# Fitting a minibinder to a DUF1819 family protein

How can a small protein cover an oily surface while accommodating the charges around it? This mostly helical site on a DUF1819 family protein from Bifidobacterium canis mixes aromatic and aliphatic side chains with acids and bases. Burying nonpolar surface is generally favorable, but burying a charge without a partner is costly.

Target: MAASYGVESLGDTNKYRLSFTVGGLLEPQGVLLARLFADMTDITCDRVVGEDIVRVRKAAIDGNVLGMRSHTSNVRFVSETSKRLSALSVREITYLASAEASYDDRSALMWVAMCRYYRIVGVFAKDVLRGNFLAGKETVNKDDYDRFMRNAAMWHPEIEQLSELTYRKLRQNVFTRWMTLV

Starting binder, 63 residues: MEKSSLEIFKEKMISNFGVTKEQFDSSGIDDSTSKLLKVLLEQIKNEEDEEVLFLVYFFLIFK

Co-folded model of the target and the binder:
């Protein structure tokens, strides 16, 4: 009984997810899965997205909804897209799926999903990008990111476990969105 | 008159996130974002949820 307590030191360390190795915001994929979600669920009721997204993931893989050429890519991209969508509310997924959402609206929602699911990306945006913006700095660079990650590693040892190649891939994926910040 | 989603969003960026009136007015953010902003504002329960608004603001000025 005592070993079953939900104390964070017993395996729940509030770790960052560091698995955003699929680049980009996945807007087209997000819209396709959001539409499938809307087709497969009664979106007029209060619902727990996590329960419904599992069914959507399976259906999207089985039907190759994303139109991938290989099973490996199909599973990889559907799995990543569904994880990011699980960070959105039913109302947000419904809007993402709707004809009313502009191209920019869809990109913004997928950005929100990225930041919510991968909390470290959201924290970087809040603490570093906001700080640079408010200080009148119109650029952010890899040194800003590397400094942020070193400071974060003090409380998040999972960051130190990244291989150099994985670290660079994650950094590249963050900067794909912000490479035009000058 | 009832405040629009855009006006509520502007007030929050200025009061809670350090955006100046001049920065917001020069950002190019206009009523075309109102449907998205309404959806996001409806989902906010507390101050931590409001961080999503700044993430969207930042995205919109650098898209």
């Amino acid at each position: 009984m005592a070993a079953s307590y939900g104390v964070e030191s017993l395996g729940d360390t509030n770790k960052y997810r560091l698995s955003f190795t699929v680049g980009g915001l996945l807007e087209p994929q997000g819209v396709l899965l959001a539409r499938l979600f809307a087709d497969m669920t009664d979106i007029t009721c209060d619902r727990v997205v996590g329960e419904d997204i599992v069914r959507v993931r399976k259906a999207a893989i089985d039907g190759n909804v994303l139109g991938m050429r290989s099973h490996t890519s199909n599973v990889r991209f559907v799995s990543e897209t569904s994880k990011r969508l699980s960070a959105l509310s039913v109302r947000e997924i419904t809007y993402l799926a709707s004809a009313e959402a502009s191209y920019d609206d869809r990109s913004a929602l997928m950005w929100v999903a990225m930041c919510r699911y991968y909390r470290i990306v959201g924290v970087f945006a809040k603490d570093v990008l906001r700080g640079n913006f408010l200080a009148g700095k119109e650029t952010v660079n890899k040194d800003d990111y590397d400094r942020f990650m070193r400071n974060a590693a003090m409380w998040h040892p999972e960051i130190e476990q990244l291989s150099e190649l994985t670290y660079r891939k994650l950094r590249q994926n963050v900067f794909t969105r912000w490479m035009t910040l000058v | 008159m009832e405040k629009s989603s855009l006006e509520i969003f502007k007030e929050k960026m200025i009061s809670n996130f350090g955006v100046t009136k001049e920065q917001f007015d020069s950002s190019g953010i206009d009523d075309s974002t109102s449907k998205l902003l309404k959806v996001l504002l409806e989902q906010i329960k507390n101050e931590e949820d409001e961080e999503v608004l700044f993430l969207v603001y930042f995205f919109l000025i650098f898209k």

The binder's third helix lies against target R91, E92 and Y95, while its fourth runs past target W111, R130 and F133. Each step makes replacements in the baseline, the best binder so far. All structures and binding effects here are computed estimates, untested by experiment.

## Step 1

Against the baseline, V39→S + L40→V likely loses on binding by a wide margin. Binder V39 rests against target R91, E92 and Y95, whereas serine keeps only E92. Position 40 grazes the target either way. Lost nonpolar packing at 39 is a plausible cause, though the replacements are not separated.

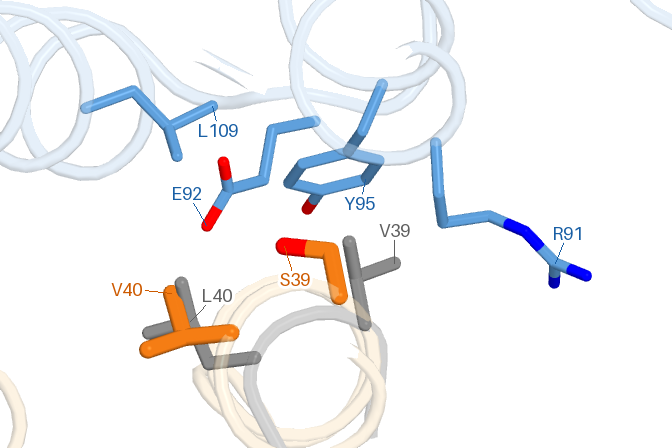
V39→S + L40→V near target R91, E92, Y95 and L109, with old side chains gray, new ones orange and target residues blue. These views use one predicted model apiece and draw its polar contacts as dashes; the text counts only contacts that most of the models share.

## Step 2

Q23→E + V52→I + L55→D + V56→A is likely a major setback. The model finds no reliable placement for this binder. In the baseline, binder V52 and L55 meet target V112 and C115, so aspartate at 55 may bring an unpaired charge into nonpolar surroundings.

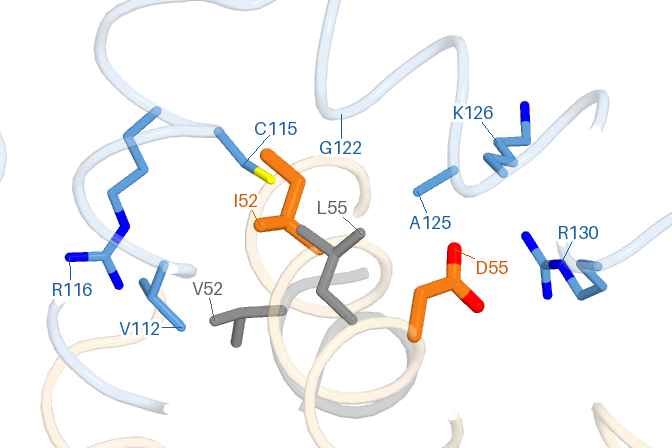
L55→D and V52→I near target V112, C115 and A125.

## Step 3

The likely effect of F17→S + F54→W is that predicted binding gets neither stronger nor weaker. Tryptophan lies against target R130 as binder F54 does, and S17 barely reaches that arginine. One aromatic neighbor may be enough there.

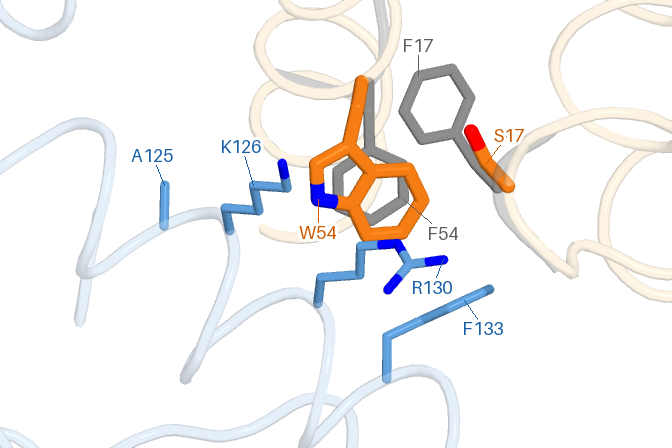
F54→W + F17→S near target K126, R130 and F133.

## Step 4

For binding to the target, L36→E + F54→D is predicted to be very harmful. No dependable complex emerges. Binder L36 normally sits among target Y95, D105 and L109, where glutamate would probably face both oily surface and a like charge. Aspartate also removes the ring beside target R130.

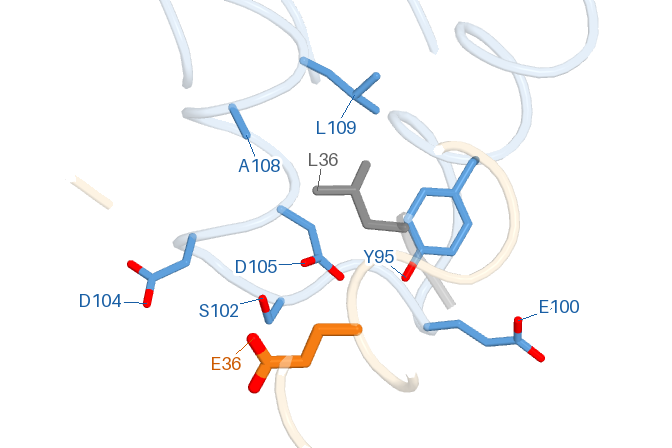
L36→E near target Y95, D105 and L109, with the variant laid onto the earlier design's pose.

## Step 5

With E51→W + L55→A + F58→N + F59→H, the binder is expected to bind about as strongly as the baseline. A55 keeps the backbone hydrogen bond to target W111, and H59 makes one to target S107. N58 loses most of the old ring's packing, but W51 reaches target C115 and G122, so gains may offset losses.

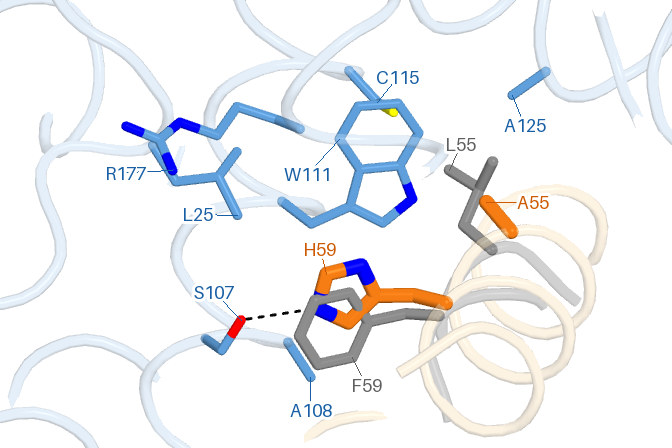
F59→H and L55→A near target S107, W111 and C115.

## Step 6

Against the baseline, F17→I + L55→A likely ties on binding. I17 still touches target R130. A55 gives up target C115 but nestles against W111 and retains its backbone hydrogen bond, suggesting that this position does not need a large side chain.

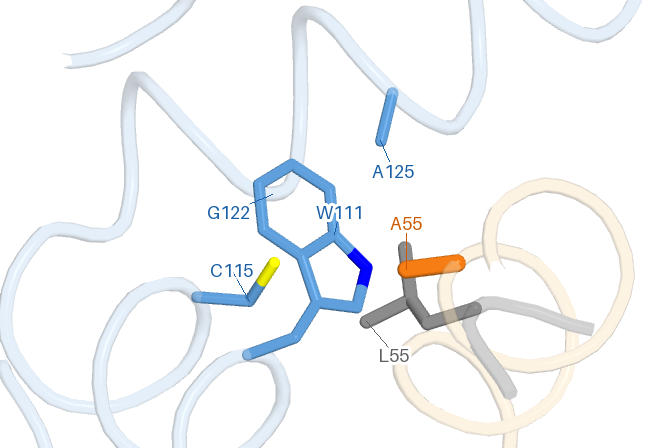
L55→A near target W111 and C115.

## Step 7

N16→E + Q23→F + Q43→Y + E51→Q is likely a large step backward. Y43 reaches target R116 but forfeits the glutamine's hydrogen bond to target S89 and its contact with R91. The other replaced positions keep their partners, which makes 43 a suspect without proving it responsible.

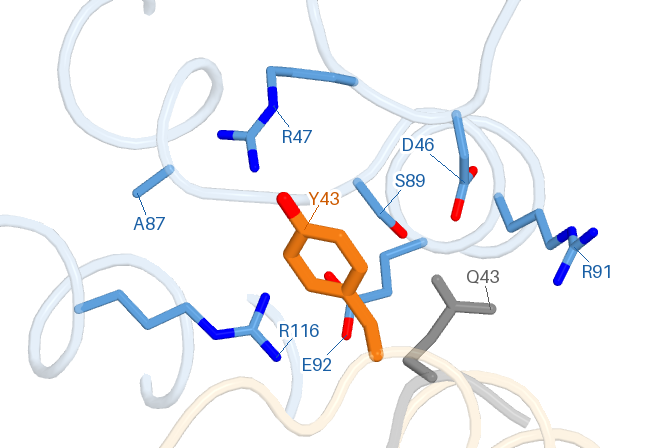
Q43→Y near target S89, R91, E92 and R116.

## Step 8

The predicted effect of L40→A + E42→D is that binding gets weaker. D42 preserves the salt bridge to target R91, while A40 loses the leucine's light touch on target E92 and L109. These small changes explain little; binder L40 might also support the binder's own fold.

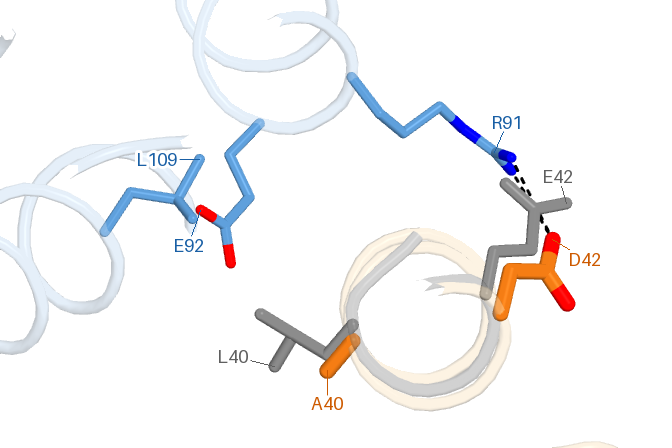
E42→D + L40→A near target R91, E92 and L109.

## Step 9

N16→Q + Q43→M + F59→I + K63→E is predicted to harm binding. M43 loses the hydrogen bond to target S89, and I59 retains only target A108 and W111. E63 replaces a salt bridge to target D104 with a like charge. Any of these could contribute.

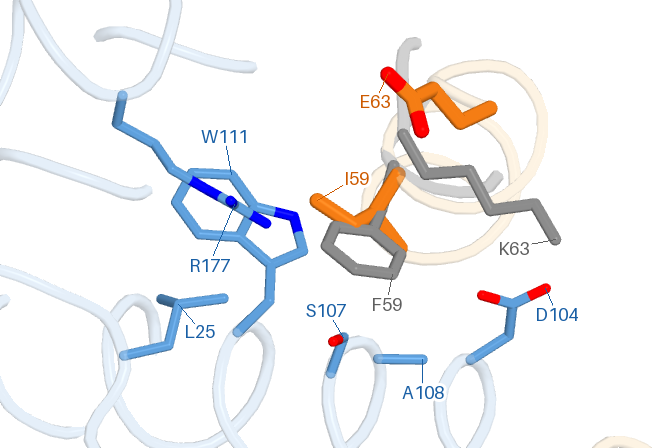
F59→I and K63→E near target D104, A108 and W111.

## Step 10

With G18→L + L36→I + Q43→N + F59→L, the binder is expected to bind much more weakly than the baseline. Yet I36 keeps its partners, N43 still hydrogen bonds to target S89, and L18 settles against target L134. L59 loses target L25 and R177, and N43 loses R91, but the contacts do not account for so large a drop.

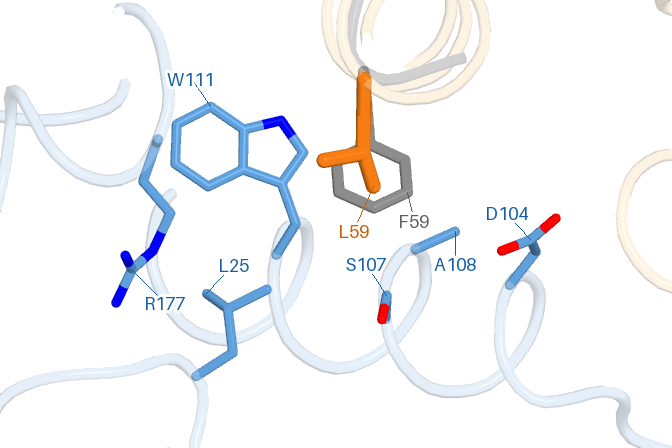
F59→L near target L25, S107, A108, W111 and R177.

## Step 11

Against the baseline, T33→H + V39→I likely wins on binding. Binder T33 has no lasting target contact, whereas histidine hydrogen bonds to target D105. I39 stays against target R91 and Y95 while leaving E92. The new bond, the larger nonpolar side chain or both may help. This design becomes the baseline.

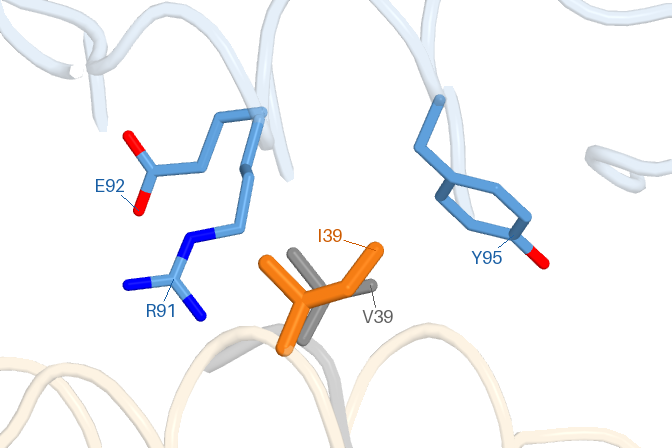
V39→I near target R91, E92 and Y95.

## Step 12

E42→D + E47→G + F58→Y + I61→K is likely an improvement. Y58 keeps target L129 and trades F133 for W178, while K61 maintains contact with F133, presumably through its hydrocarbon stem. D42 holds the salt bridge to target R91, and G47 has no steady partner. Since E42→D also appears in the predicted loss of step 8, it cannot be assumed helpful itself. All four replacements carry forward into the new baseline.

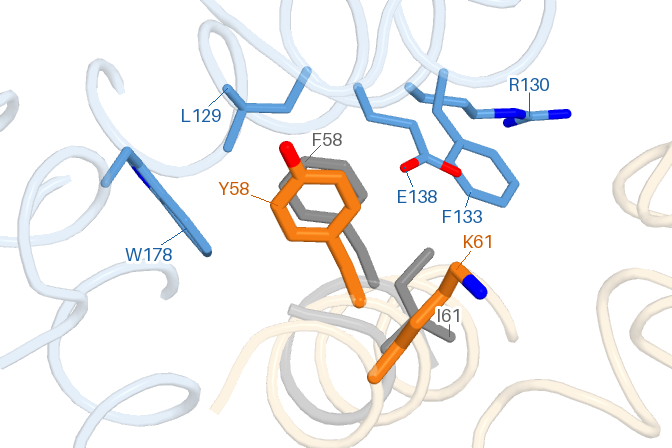
F58→Y and I61→K near target L129, F133 and W178.

## Step 13

The likely effect of F17→S + F59→M is little change in binding. S17 exchanges packing on target R130 for a hydrogen bond involving backbone. Flexible M59 leaves target L25 but reaches R177 and W178, apparently an even trade overall. The baseline stays.

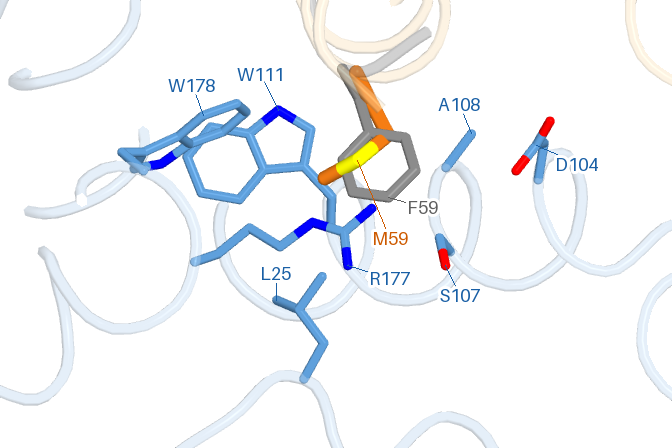
F59→M near target L25, W111, R177 and W178.

## Step 14

H33→K + I39→V + F59→P + F62→K is predicted to be detrimental to binding. K33 swaps the hydrogen bond to target D105 for a salt bridge to D104, which binder K63 loses. V39 keeps its partners, but K62 abandons target F133 and E138. P59 touches less of the target and may also distort its helix.

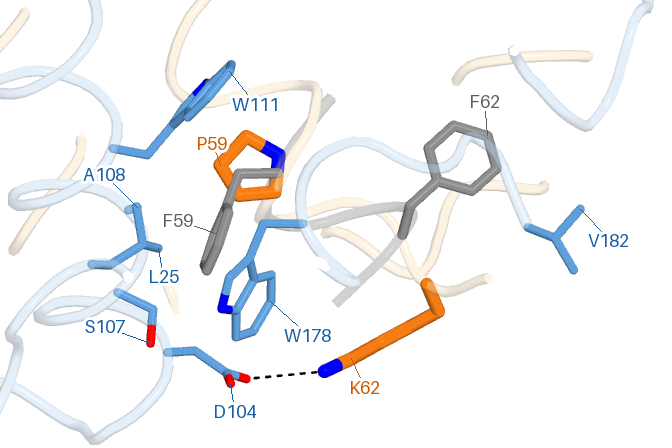
F59→P and F62→K near target A108, W111 and W178.

## Step 15

With F54→K + K63→P, the binder is expected to bind more weakly than the baseline. K54 leaves target R130 for K126, placing a positive charge in an already basic patch. P63 loses the salt bridge to target D104. Both changes look electrostatically unfavorable.

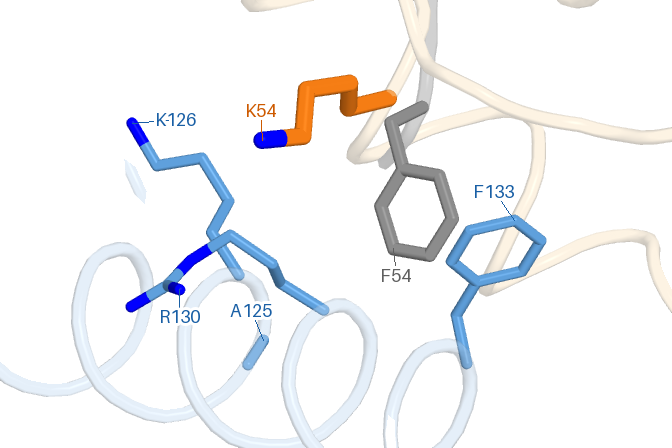
F54→K near target K126 and R130.

## Step 16

Against the baseline, L36→Y + L40→F + V56→A + Y57→Q likely loses heavily on binding. The model cannot place this binder with confidence. Bulky rings at 36 and 40 may crowd the surface around target Y95 and L109, while Q57 removes an aromatic neighbor of target F133.

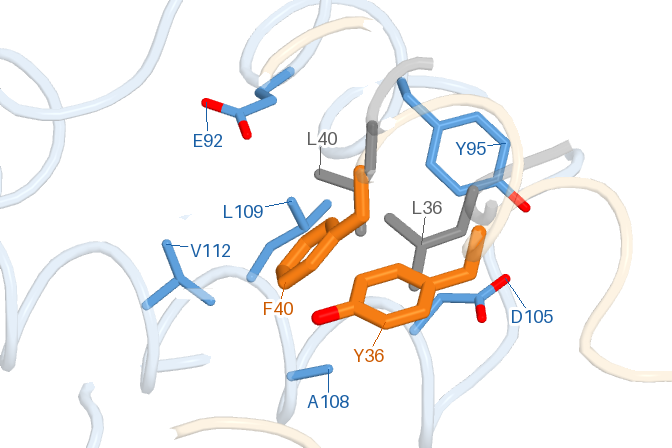
L36→Y and L40→F near target E92, Y95 and L109.

## Step 17

Y57→F + F59→A is likely a wash. F57 still meets target F133, as does binder V19 now, and binder Q23 hydrogen bonds to that residue's backbone. A59 keeps only target A108 and W111, and binder K63 loses its salt bridge. Since even alanine is tolerated here, lost bulk at 59 is a poor explanation for steps 9, 10 and 14.

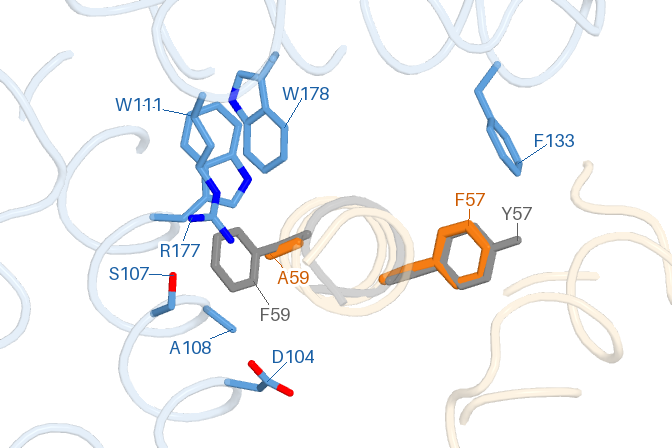
F59→A + Y57→F near target A108, W111 and F133.

## Step 18

The likely effect of K35→Q + I39→L + E48→Y + E51→K is that binding stays about level. Q35 and K51 give up salt bridges to target E100 and R130, respectively. L39 touches target R91, E92 and Y95, and Y48 gains a hydrogen bond to target D46, perhaps compensating. The baseline stays.

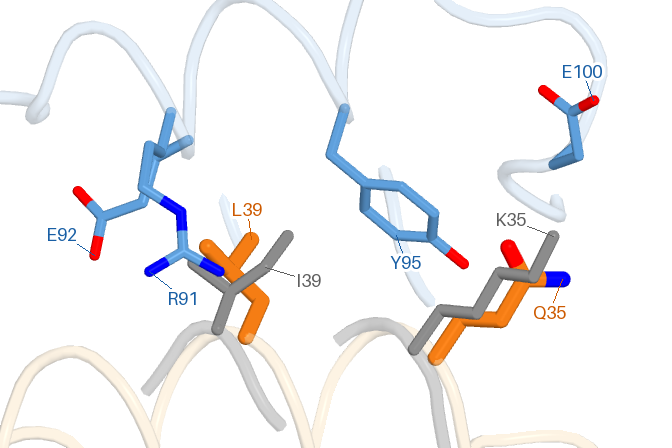
I39→L and K35→Q near target R91, E92, Y95 and E100.

## What the target asks of a binder

The best design comes from step 12 and is predicted to bind far better than the start, with a confidently modeled interface. It carries T33→H + V39→I + E42→D + E47→G + F58→Y + I61→K.

Final binder: MEKSSLEIFKEKMISNFGVTKEQFDSSGIDDSHSKLLKILLDQIKNGEDEEVLFLVYYFLKFK

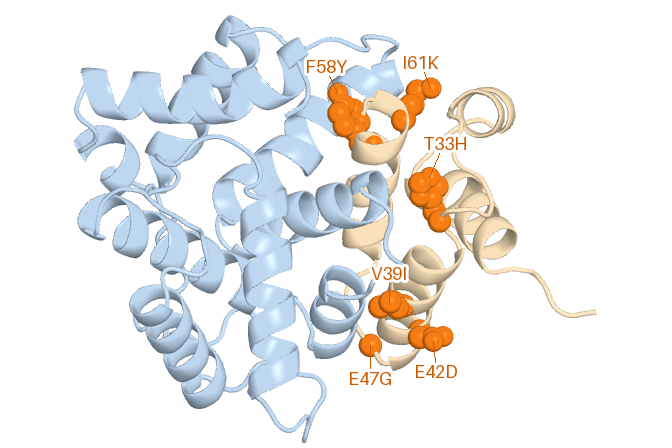
The final complex, with the target pale blue, the binder pale orange and side chains that differ from the start as orange spheres.

Because replacements always come in groups, individual preferences remain inferences. In and beside the binder's third helix, the predictions favor leucine at 36 and a branched aliphatic residue at 39, both against target Y95. Around them belong histidine at 33 for target D105, an acid at 42 for R91, and glutamine at 43 for S89 and E92. Every variant replacing binder L36, L40 or Q43 is predicted to bind more weakly.

Along the fourth helix, the predictions favor an aromatic ring at 54 against target R130, rings at 57 and 62 against F133, and leucine or alanine at 55, whose backbone bonds to W111. The best design also sets Y58 against target L129 and W178 and ends with K63 beside target D104. Binder positions 17 and 59 accept varied side chains.

The modeled results argue against acids at binder positions 36 and 55, either charge at 54, serine at 39, and glutamate or proline at 63. Overall, they favor well-fitted nonpolar contacts bordered by complementary polar groups.